# Side-chain chemistry of a minibinder against an ECF sigma factor

A helical surface that mixes aromatic and charged side chains sets a binder two tasks: covering the nonpolar groups, and leaving nearby charges either paired or exposed to water. The site considered here lies on an RNA polymerase sigma-70 factor of the ECF subfamily, from Bacteroidota, and its partner is an 87-residue minibinder.

Target sequence: MTENLNQHIFKRLQNGDEKAFSELFDQYYSALCLFANKYLCDMDLSRSLVQQVFIDLWTKREKITVTSSVKSYLYTTVKNRCIDVFRKTKATTEISESVENLNQIPFRDLIEEAELNDRINASINQLPEKCREIFLLCRFEGLKYSEIAEKLGISIKTVEMQMGIALKKLRDSLSDYQMINLLVFIYSKKN

Starting binder sequence: MDKSIIEELRELAKKGKLASNEEKREAEKLVKELKEQGKTASKEDIKEAIEAVLKFWQALGFDGDPEQWAVHRAASVTIVVLLKYLR

Folding the sequences together gives this model.
Amino acid sequence: MTENLNQHIFKRLQNGDEKAFSELFDQYYSALCLFANKYLCDMDLSRSLVQQVFIDLWTKREKITVTSSVKSYLYTTVKNRCIDVFRKTKATTEISESVENLNQIPFRDLIEEAELNDRINASINQLPEKCREIFLLCRFEGLKYSEIAEKLGISIKTVEMQMGIALKKLRDSLSDYQMINLLVFIYSKKN
Amino acid sequence: MDKSIIEELRELAKKGKLASNEEKREAEKLVKELKEQGKTASKEDIKEAIEAVLKFWQALGFDGDPEQWAVHRAASVTIVVLLKYLR
């Protein structure tokens, strides 16, 4: 969404338009959650934090001044709140080092990574329900095919077939760059 | 306001990520019903409803499932509409 369209939507939001809220939510919620998770390494906490950011956006809509872009405002707000979580909780040395390492990565690069992962997740979400479930159990939960078969009450051959369908559809829908990033992400065992 | 809806959302919040797709479809309907009932509800009932929807929404897992997205959207919109009624 272009910068001009974002400013138009924000003005509608300030006037109390719930559809504008829903449009911003649809566009940014998932990517913001992935972005917050880079700081918090706790997806449940990340979702709760971003949910509160959207509630506050709504309640304070008339008082918020967006000088550059709504996108920049949302990502900056989420970043600042993630940092506040570390400041207010008893952080271990490991947690403090993780925040300092992330601060060395350019802010724009962290946003771009979160948005790339969100687009990859959108393609996964387009998979038929059965093969999507099996794909997620295998690649993100790390279950062996036999464990997936037992969990779902199906044969191992069905698990193999559904994984093949999932991978073929992902290769058809993702660019080579996105597919490589998906495989690297899975291999790194992130999320 | 129908307090049984609020209690059902509280029970679903306890299930969180373990809620079935059928339970998510039912939750979407319940959340939308609270939104409609808010038009004529007392401010105290609206506040209780907002808290229940927020706690349910916070407990809801994320796996990118289309059913999951429908519930997230319904919860967020319901909260903002109920907040409008408090003003």
């Amino acid at each position: 969404m272009t910068e001009n369209l974002n400013q138009h939507i924000f003005k509608r939001l300030q006037n109390g338009d719930e559809k504008a809220f829903s449009e911003l939510f649809d566009q940014y919620y998932s990517a913001l959650c992935l972005f917050a998770n880079k700081y918090l390494c706790d997806m449940d906490l990340s979702r709760s934090l971003v949910q509160q950011v959207f509630i506050d956006l709504w309640t304070k809509r008339e008082k918020i001044t967006v000088t550059s872009s709504v996108k920049s405002y949302l990502y900056t707000t989420v970043k600042n709140r993630c940092i506040d979580v570390f400041r207010k909780t008893k952080a271990t040395t490991e947690i403090s080092e993780s925040v300092e390492n992330l601060n060395q990565i350019p802010f724009r690069d962290l946003i771009e990574e979160a948005e790339l992962n969100d687009r990859i997740n959108a393609s996964i979400n387009q998979l038929p329900e059965k093969c999507r479930e099996i794909f997620l159990l295998c690649r993100f939960e790390g279950l062996k095919y036999s464990e997936i078969a037992e969990k779902l009450g199906i044969s191992i051959k069905t698990v193999e077939m559904q994984m093949g369908i999932a991978l073929k559809k992902l290769r058809d829908s993702l660019s080579d760059y996105q597919m490589i990033n998906l495989l690297v992400f899975i291999y790194s065992k992130k999320n | 306001m129908d307090k049984s809806i609020i209690e059902e959302l509280r029970e679903l919040a306890k299930k969180g990520k373990l809620a079935s797709n059928e339970e998510k479809r039912e939750a979407e309907k319940l959340v939308k019903e609270l939104k409609e009932q808010g038009k004529t509800a007392s401010k105290e009932d609206i506040k209780e409803a907002i808290e229940a929807v927020l706690k349910f929404w916070q407990a809801l897992g994320f796996d990118g499932d289309p059913e999951q997205w429908a519930v997230h959207r319904a919860a967020s919109v319901t909260i903002v509409v109920l907040l409008k009624y408090l003003r």

All structures and binding changes come from a model's prediction of each interface, not from measurement. Each candidate carries one or more swaps in the binder and is compared with the baseline, the best design so far.

## K84→H

In helix 4 of the starting binder, K84 forms a salt bridge with target E18, packs against E18 and W58, and hydrogen-bonds to the backbone of G16. With K84→H, the binder may well bind the target far less avidly. The model finds no reliable pose, and lysine stays. Histidine, shorter and mostly neutral, probably cannot reproduce lysine's reach or charge.

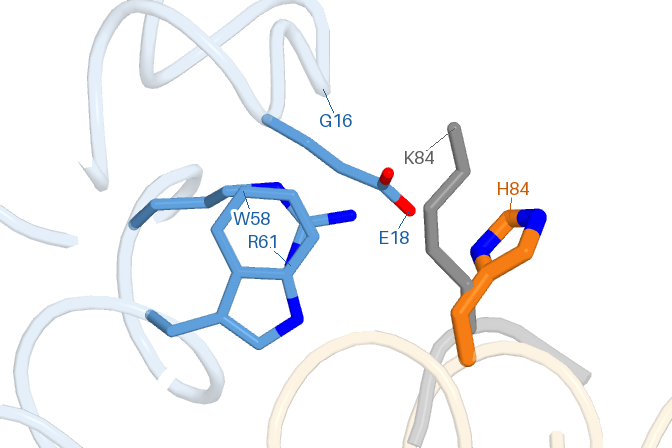
K84→H, with the old side chain in gray, the new one in orange, and target G16, E18, W58 and R61 in blue. Throughout, dashed lines are the polar contacts of just the one model drawn; some don't hold up in repeat predictions, and the text doesn't count them.

## K17→Q and H72→R

Binder loop residue K17 pairs with target D44 near the like charge of R47, while H72, in helix 4, rests on target F25 and Y29. From what the model says, K17→Q with H72→R likely diminishes binding greatly. The complex becomes uncertain, and neither swap is kept. A lost salt bridge or a poorly accommodated arginine could be responsible.

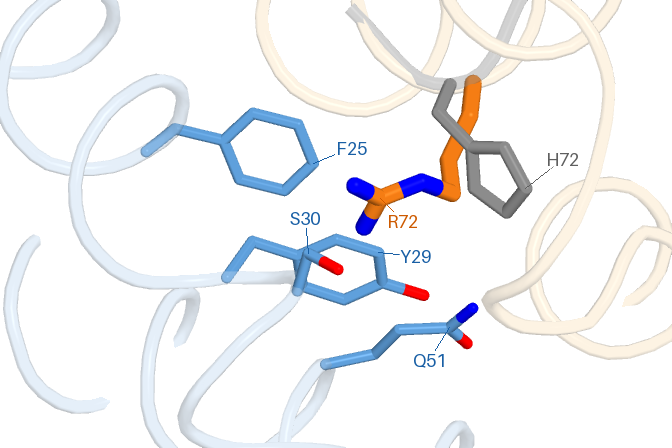
H72→R, laid onto the baseline pose, with target F25, Y29, S30 and Q51.

## L60→K and G61→I

Binder loop residues L60 and G61 only graze target R47. L60→K with G61→I leaves the predicted hold on the target much looser than the baseline's. No dependable pose emerges, and the baseline stands. Such faint contacts do not explain the loss, though lysine may repel R47, or the loop may need glycine's backbone freedom.

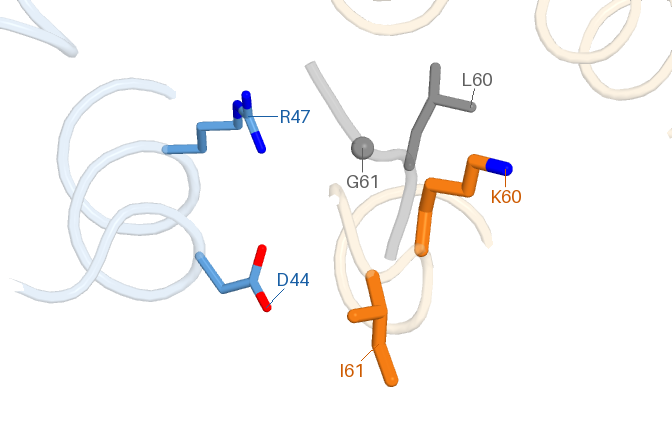
L60→K and G61→I beside target D44 and R47.

## W69→G

W69, in binder helix 4, lies against target F25 and Y29. With W69→G, the binder may well bind less avidly in the model. Its placement is unresolved, and the swap is dropped. Glycine presumably uncovers the aromatic patch and may also destabilize the helix.

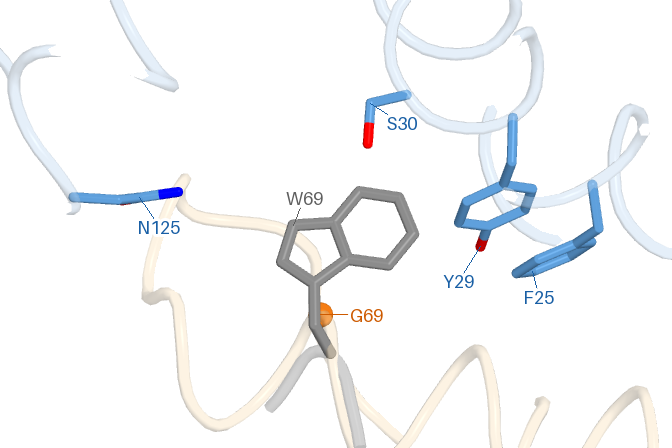
W69→G with target F25, Y29, S30 and N125.

## H72→N and L83→V

Along binder helix 4, H72 touches target F25 and Y29, and L83 touches target W58 and T59. The model suggests that H72→N with L83→V sharply diminishes binding. New contacts cannot be assigned, and the baseline is retained. Both replacements are smaller and may leave gaps, but their effects cannot be separated.

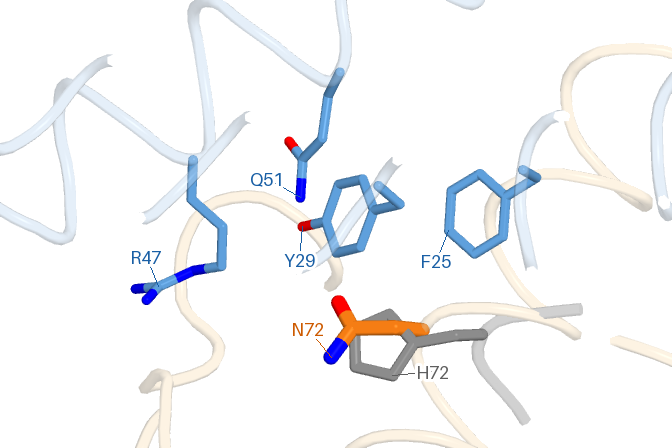
H72→N with target F25, Y29, R47 and Q51.

## F62→Q and R73→L

Binder loop residue F62 packs against target S30 and R47, while R73, in helix 4, forms a salt bridge with target D26. F62→Q with R73→L leaves the computed hold far looser. The candidate has no trustworthy pose and is set aside. Leucine cannot pair with aspartate, a plausible cause, although losing the loop's ring may also matter.

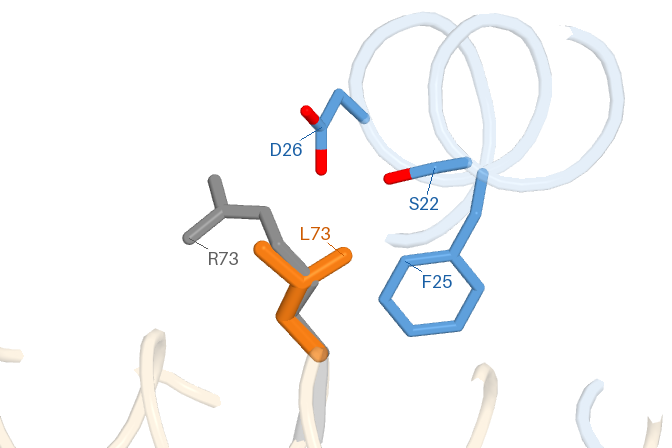
R73→L, superposed on the baseline pose, with target S22, F25 and D26.

## R73→M and I79→A

Binder R73 pairs with target D26, and I79, farther along helix 4, meets target I55. With R73→M and I79→A, the binder is expected to bind much less avidly. The model cannot place it with confidence, so the starting design remains the baseline. A second loss involving R73 points toward its salt bridge, but alanine also removes nonpolar surface, and neither candidate isolates the arginine.

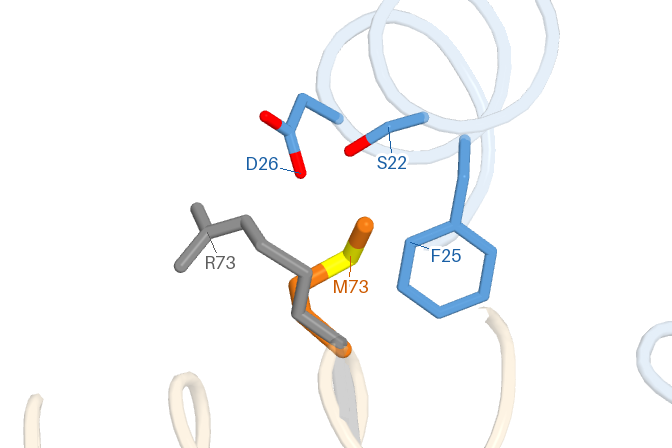
R73→M, overlaid on the baseline pose, with target S22, F25 and D26.

## V80→L

V80, in binder helix 4, nestles against target F21 and W58 and makes a backbone hydrogen bond with W58. According to the model, V80→L likely diminishes binding severely. No clear pose remains, and valine is kept. Since leucine is also hydrophobic, the probable difficulty is shape: the space seems too tight for a longer side chain.

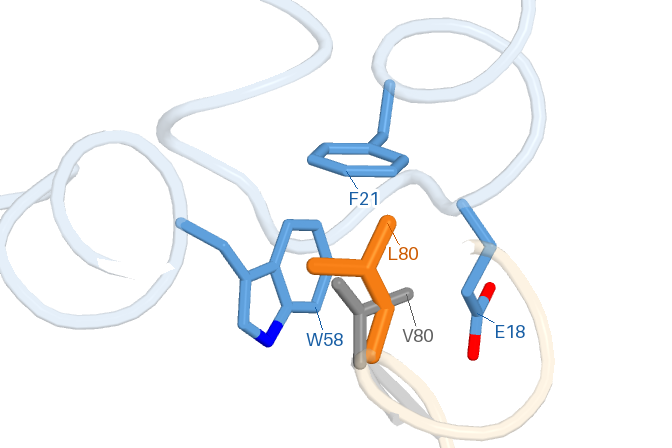
V80→L, laid onto the baseline pose, with target E18, F21 and W58.

## H72→Q

Binder H72 sits against the rings of target F25 and Y29. H72→Q leaves the predicted hold tighter, and this candidate becomes the baseline. Q72 hydrogen-bonds to target R47, binder W57 gains a backbone hydrogen bond with the same arginine, and binder F62 reaches target C33 and L34. Binder S76 and I79 lose their packing against target F21 and I55, respectively. The added polar contacts and loop packing may outweigh those losses.

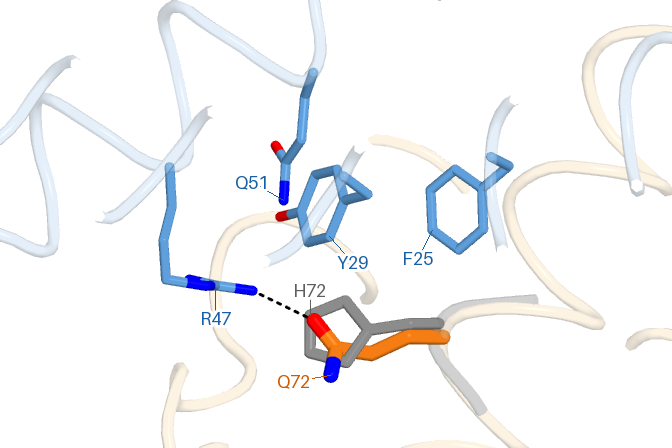
H72→Q with target F25, Y29, R47 and Q51.

## D65→S and Q72→H

In this baseline, binder loop residue D65 has no persistent target contact, and Q72 bonds to target R47. With D65→S and Q72→H, the modelled binder may well bind more avidly, and both swaps are carried forward. S65 brushes target N125 and L136, H72 returns to target F25 and Y29, and binder D63 gains packing against L136.

Because histidine is restored, this design differs from the start only by D65→S, which therefore accounts for the predicted gain over the start. It does so even though D65 originally forms a salt bridge with target R132. Serine's light contacts explain little; removing a charge perhaps lets the loop settle differently.

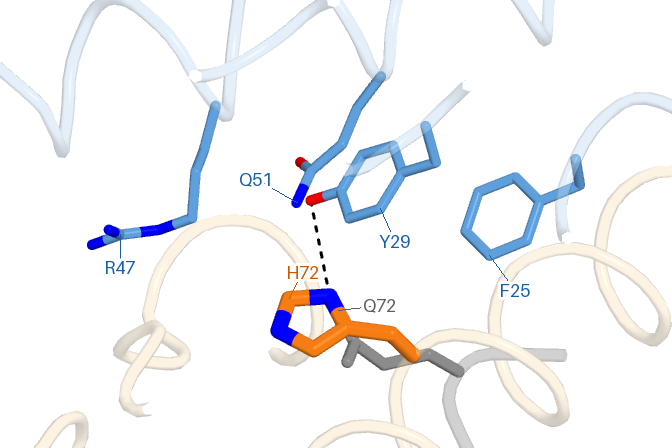
Q72→H with target F25, Y29, R47 and Q51.

## V81→T

V81, in binder helix 4, leans on target E18. From what the model says, V81→T likely has little effect on binding, so valine stays. Threonine preserves the packing and adds a hydrogen bond to E18, while nearby contacts shift. The bond may merely repay the cost of taking these polar groups away from water.

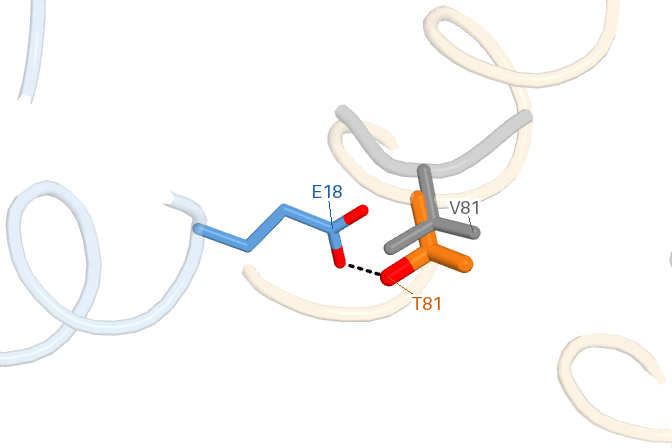
V81→T beside target E18.

## D63→M and W69→F

Binder loop residue D63 contacts target L136, while W69 in helix 4 covers target F25, Y29 and S30. D63→M with W69→F leaves the computed hold tighter, giving a new baseline. M63 lies across target Y29, S30, C33 and R47, and F69 meets target F25, D26 and Y29. Binder G61 gains a backbone hydrogen bond with R47, as binder F62 gives up its packing against S30 and R47.

Flexible, nonpolar methionine appears to take over this patch, perhaps helped by the smaller ring at position 69. Neither swap can be credited alone.

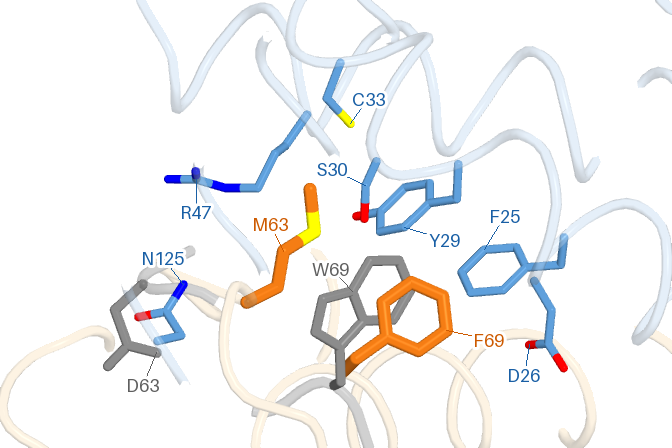
D63→M and W69→F with target F25, D26, Y29, S30, C33 and R47.

## M63→F and G64→Y

In the binder loop, M63 spans target Y29, S30, C33 and R47, and G64 makes a backbone hydrogen bond with target N125. With M63→F and G64→Y, the binder is predicted to bind about as before, and the baseline is unchanged. F63 covers the same residues as methionine, while Y64 trades the hydrogen bond for packing against target N121. Position 63 seems to accept either hydrophobic shape, although opposing effects could cancel.

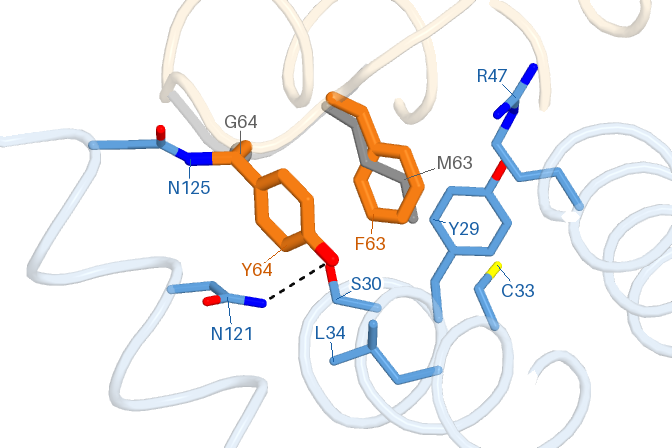
M63→F and G64→Y with target Y29, S30, C33, R47, N121 and N125.

## R73→F and V77→W

In binder helix 4, R73 packs against target F25 and D26 while pairing with the latter's charge, and V77 touches target S22. The model indicates that R73→F with V77→W likely diminishes binding by a wide margin. The docking is uncertain, and both swaps are discarded. Phenylalanine forfeits the salt bridge, and tryptophan may crowd S22.

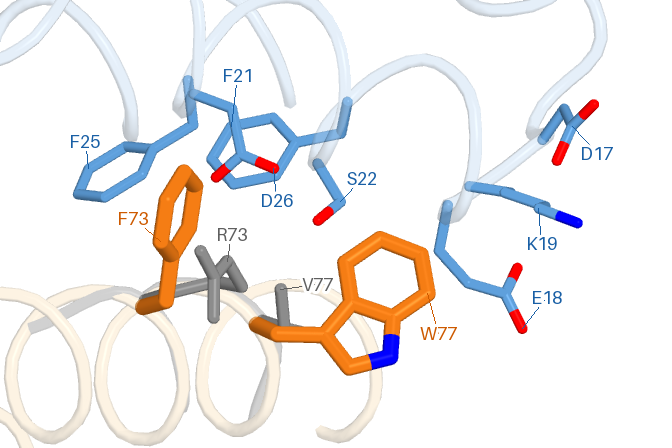
R73→F and V77→W, superposed on the baseline pose, with target E18, F21, S22, F25 and D26.

## L60→Y and F69→T

Binder loop residue L60 skims target R47, whereas F69 in helix 4 rests on target F25, D26 and Y29. L60→Y with F69→T leaves the modelled hold much looser. No convincing pose results, and the baseline stays. Together with W69→G, this suggests that position 69 needs a ring, though both candidates altering L60 also fare badly.

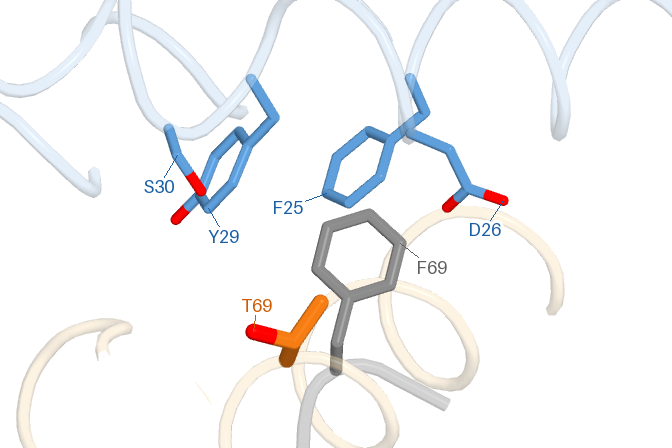
F69→T with target F25, D26, Y29 and S30.

## F62→L

Binder loop residue F62 now makes only glancing contact with target R47. With F62→L, the binder may well bind much as before in the model, and phenylalanine is retained. Leucine finds no lasting target contact. The position probably matters little to the interface once binder M63 occupies the neighboring patch.

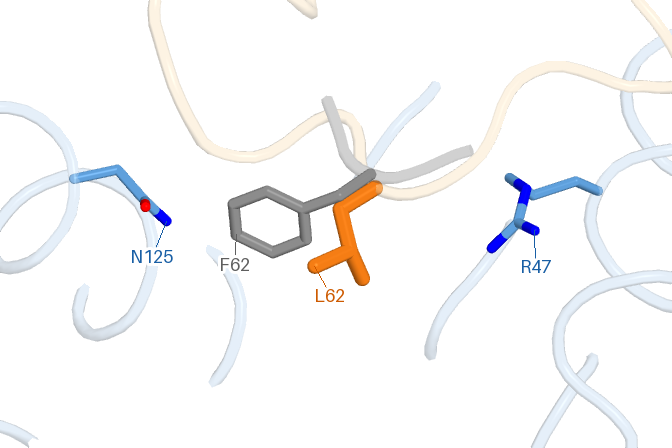
F62→L with target R47 and N125.

## The resulting design and the target's preferences

The best design overall carries D63→M, D65→S and W69→F, and is predicted to bind far better than the start.

Final binder sequence: MDKSIIEELRELAKKGKLASNEEKREAEKLVKELKEQGKTASKEDIKEAIEAVLKFWQALGFMGSPEQFAVHRAASVTIVVLLKYLR

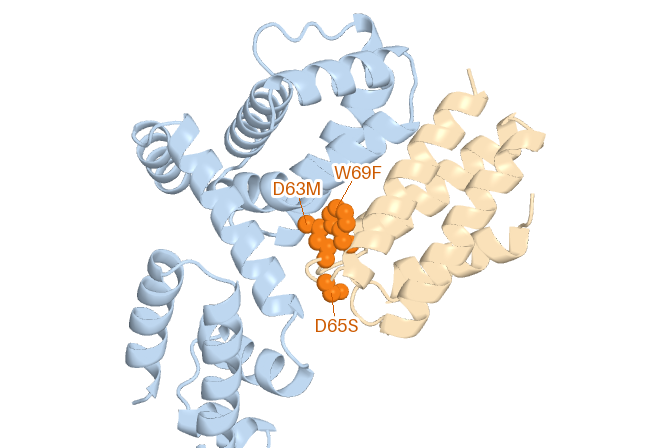
The final complex, with the target in pale blue, the binder in pale orange, and the side chains changed by D63→M, D65→S and W69→F as orange spheres.

The predictions favor a closely fitted nonpolar core. An aromatic residue at binder position 69 joins binder W57 over target F25 and Y29, a compact valine at 80 fits target F21 and W58, and binder I79 and L83 extend the packing to target I55 and W58. Histidine or glutamine can serve at binder position 72, through different contacts. In the binder loop, the favored combination has serine at 65 and a sizeable hydrophobic residue at 63.

Around this core, the favored designs keep binder K84 paired with target E18 and, on less direct evidence, binder R73 with target D26. Binder K17 and R87 add salt bridges to target D44 and E62, though neither is tested alone. Binder positions 62 and 81 tolerate conservative swaps in the backgrounds tried. The predictions argue against histidine at 84, leucine at 80 and removal of the ring at 69, and, from paired swaps only, against neutralizing R73, enlarging V77 or disturbing L60 and G61.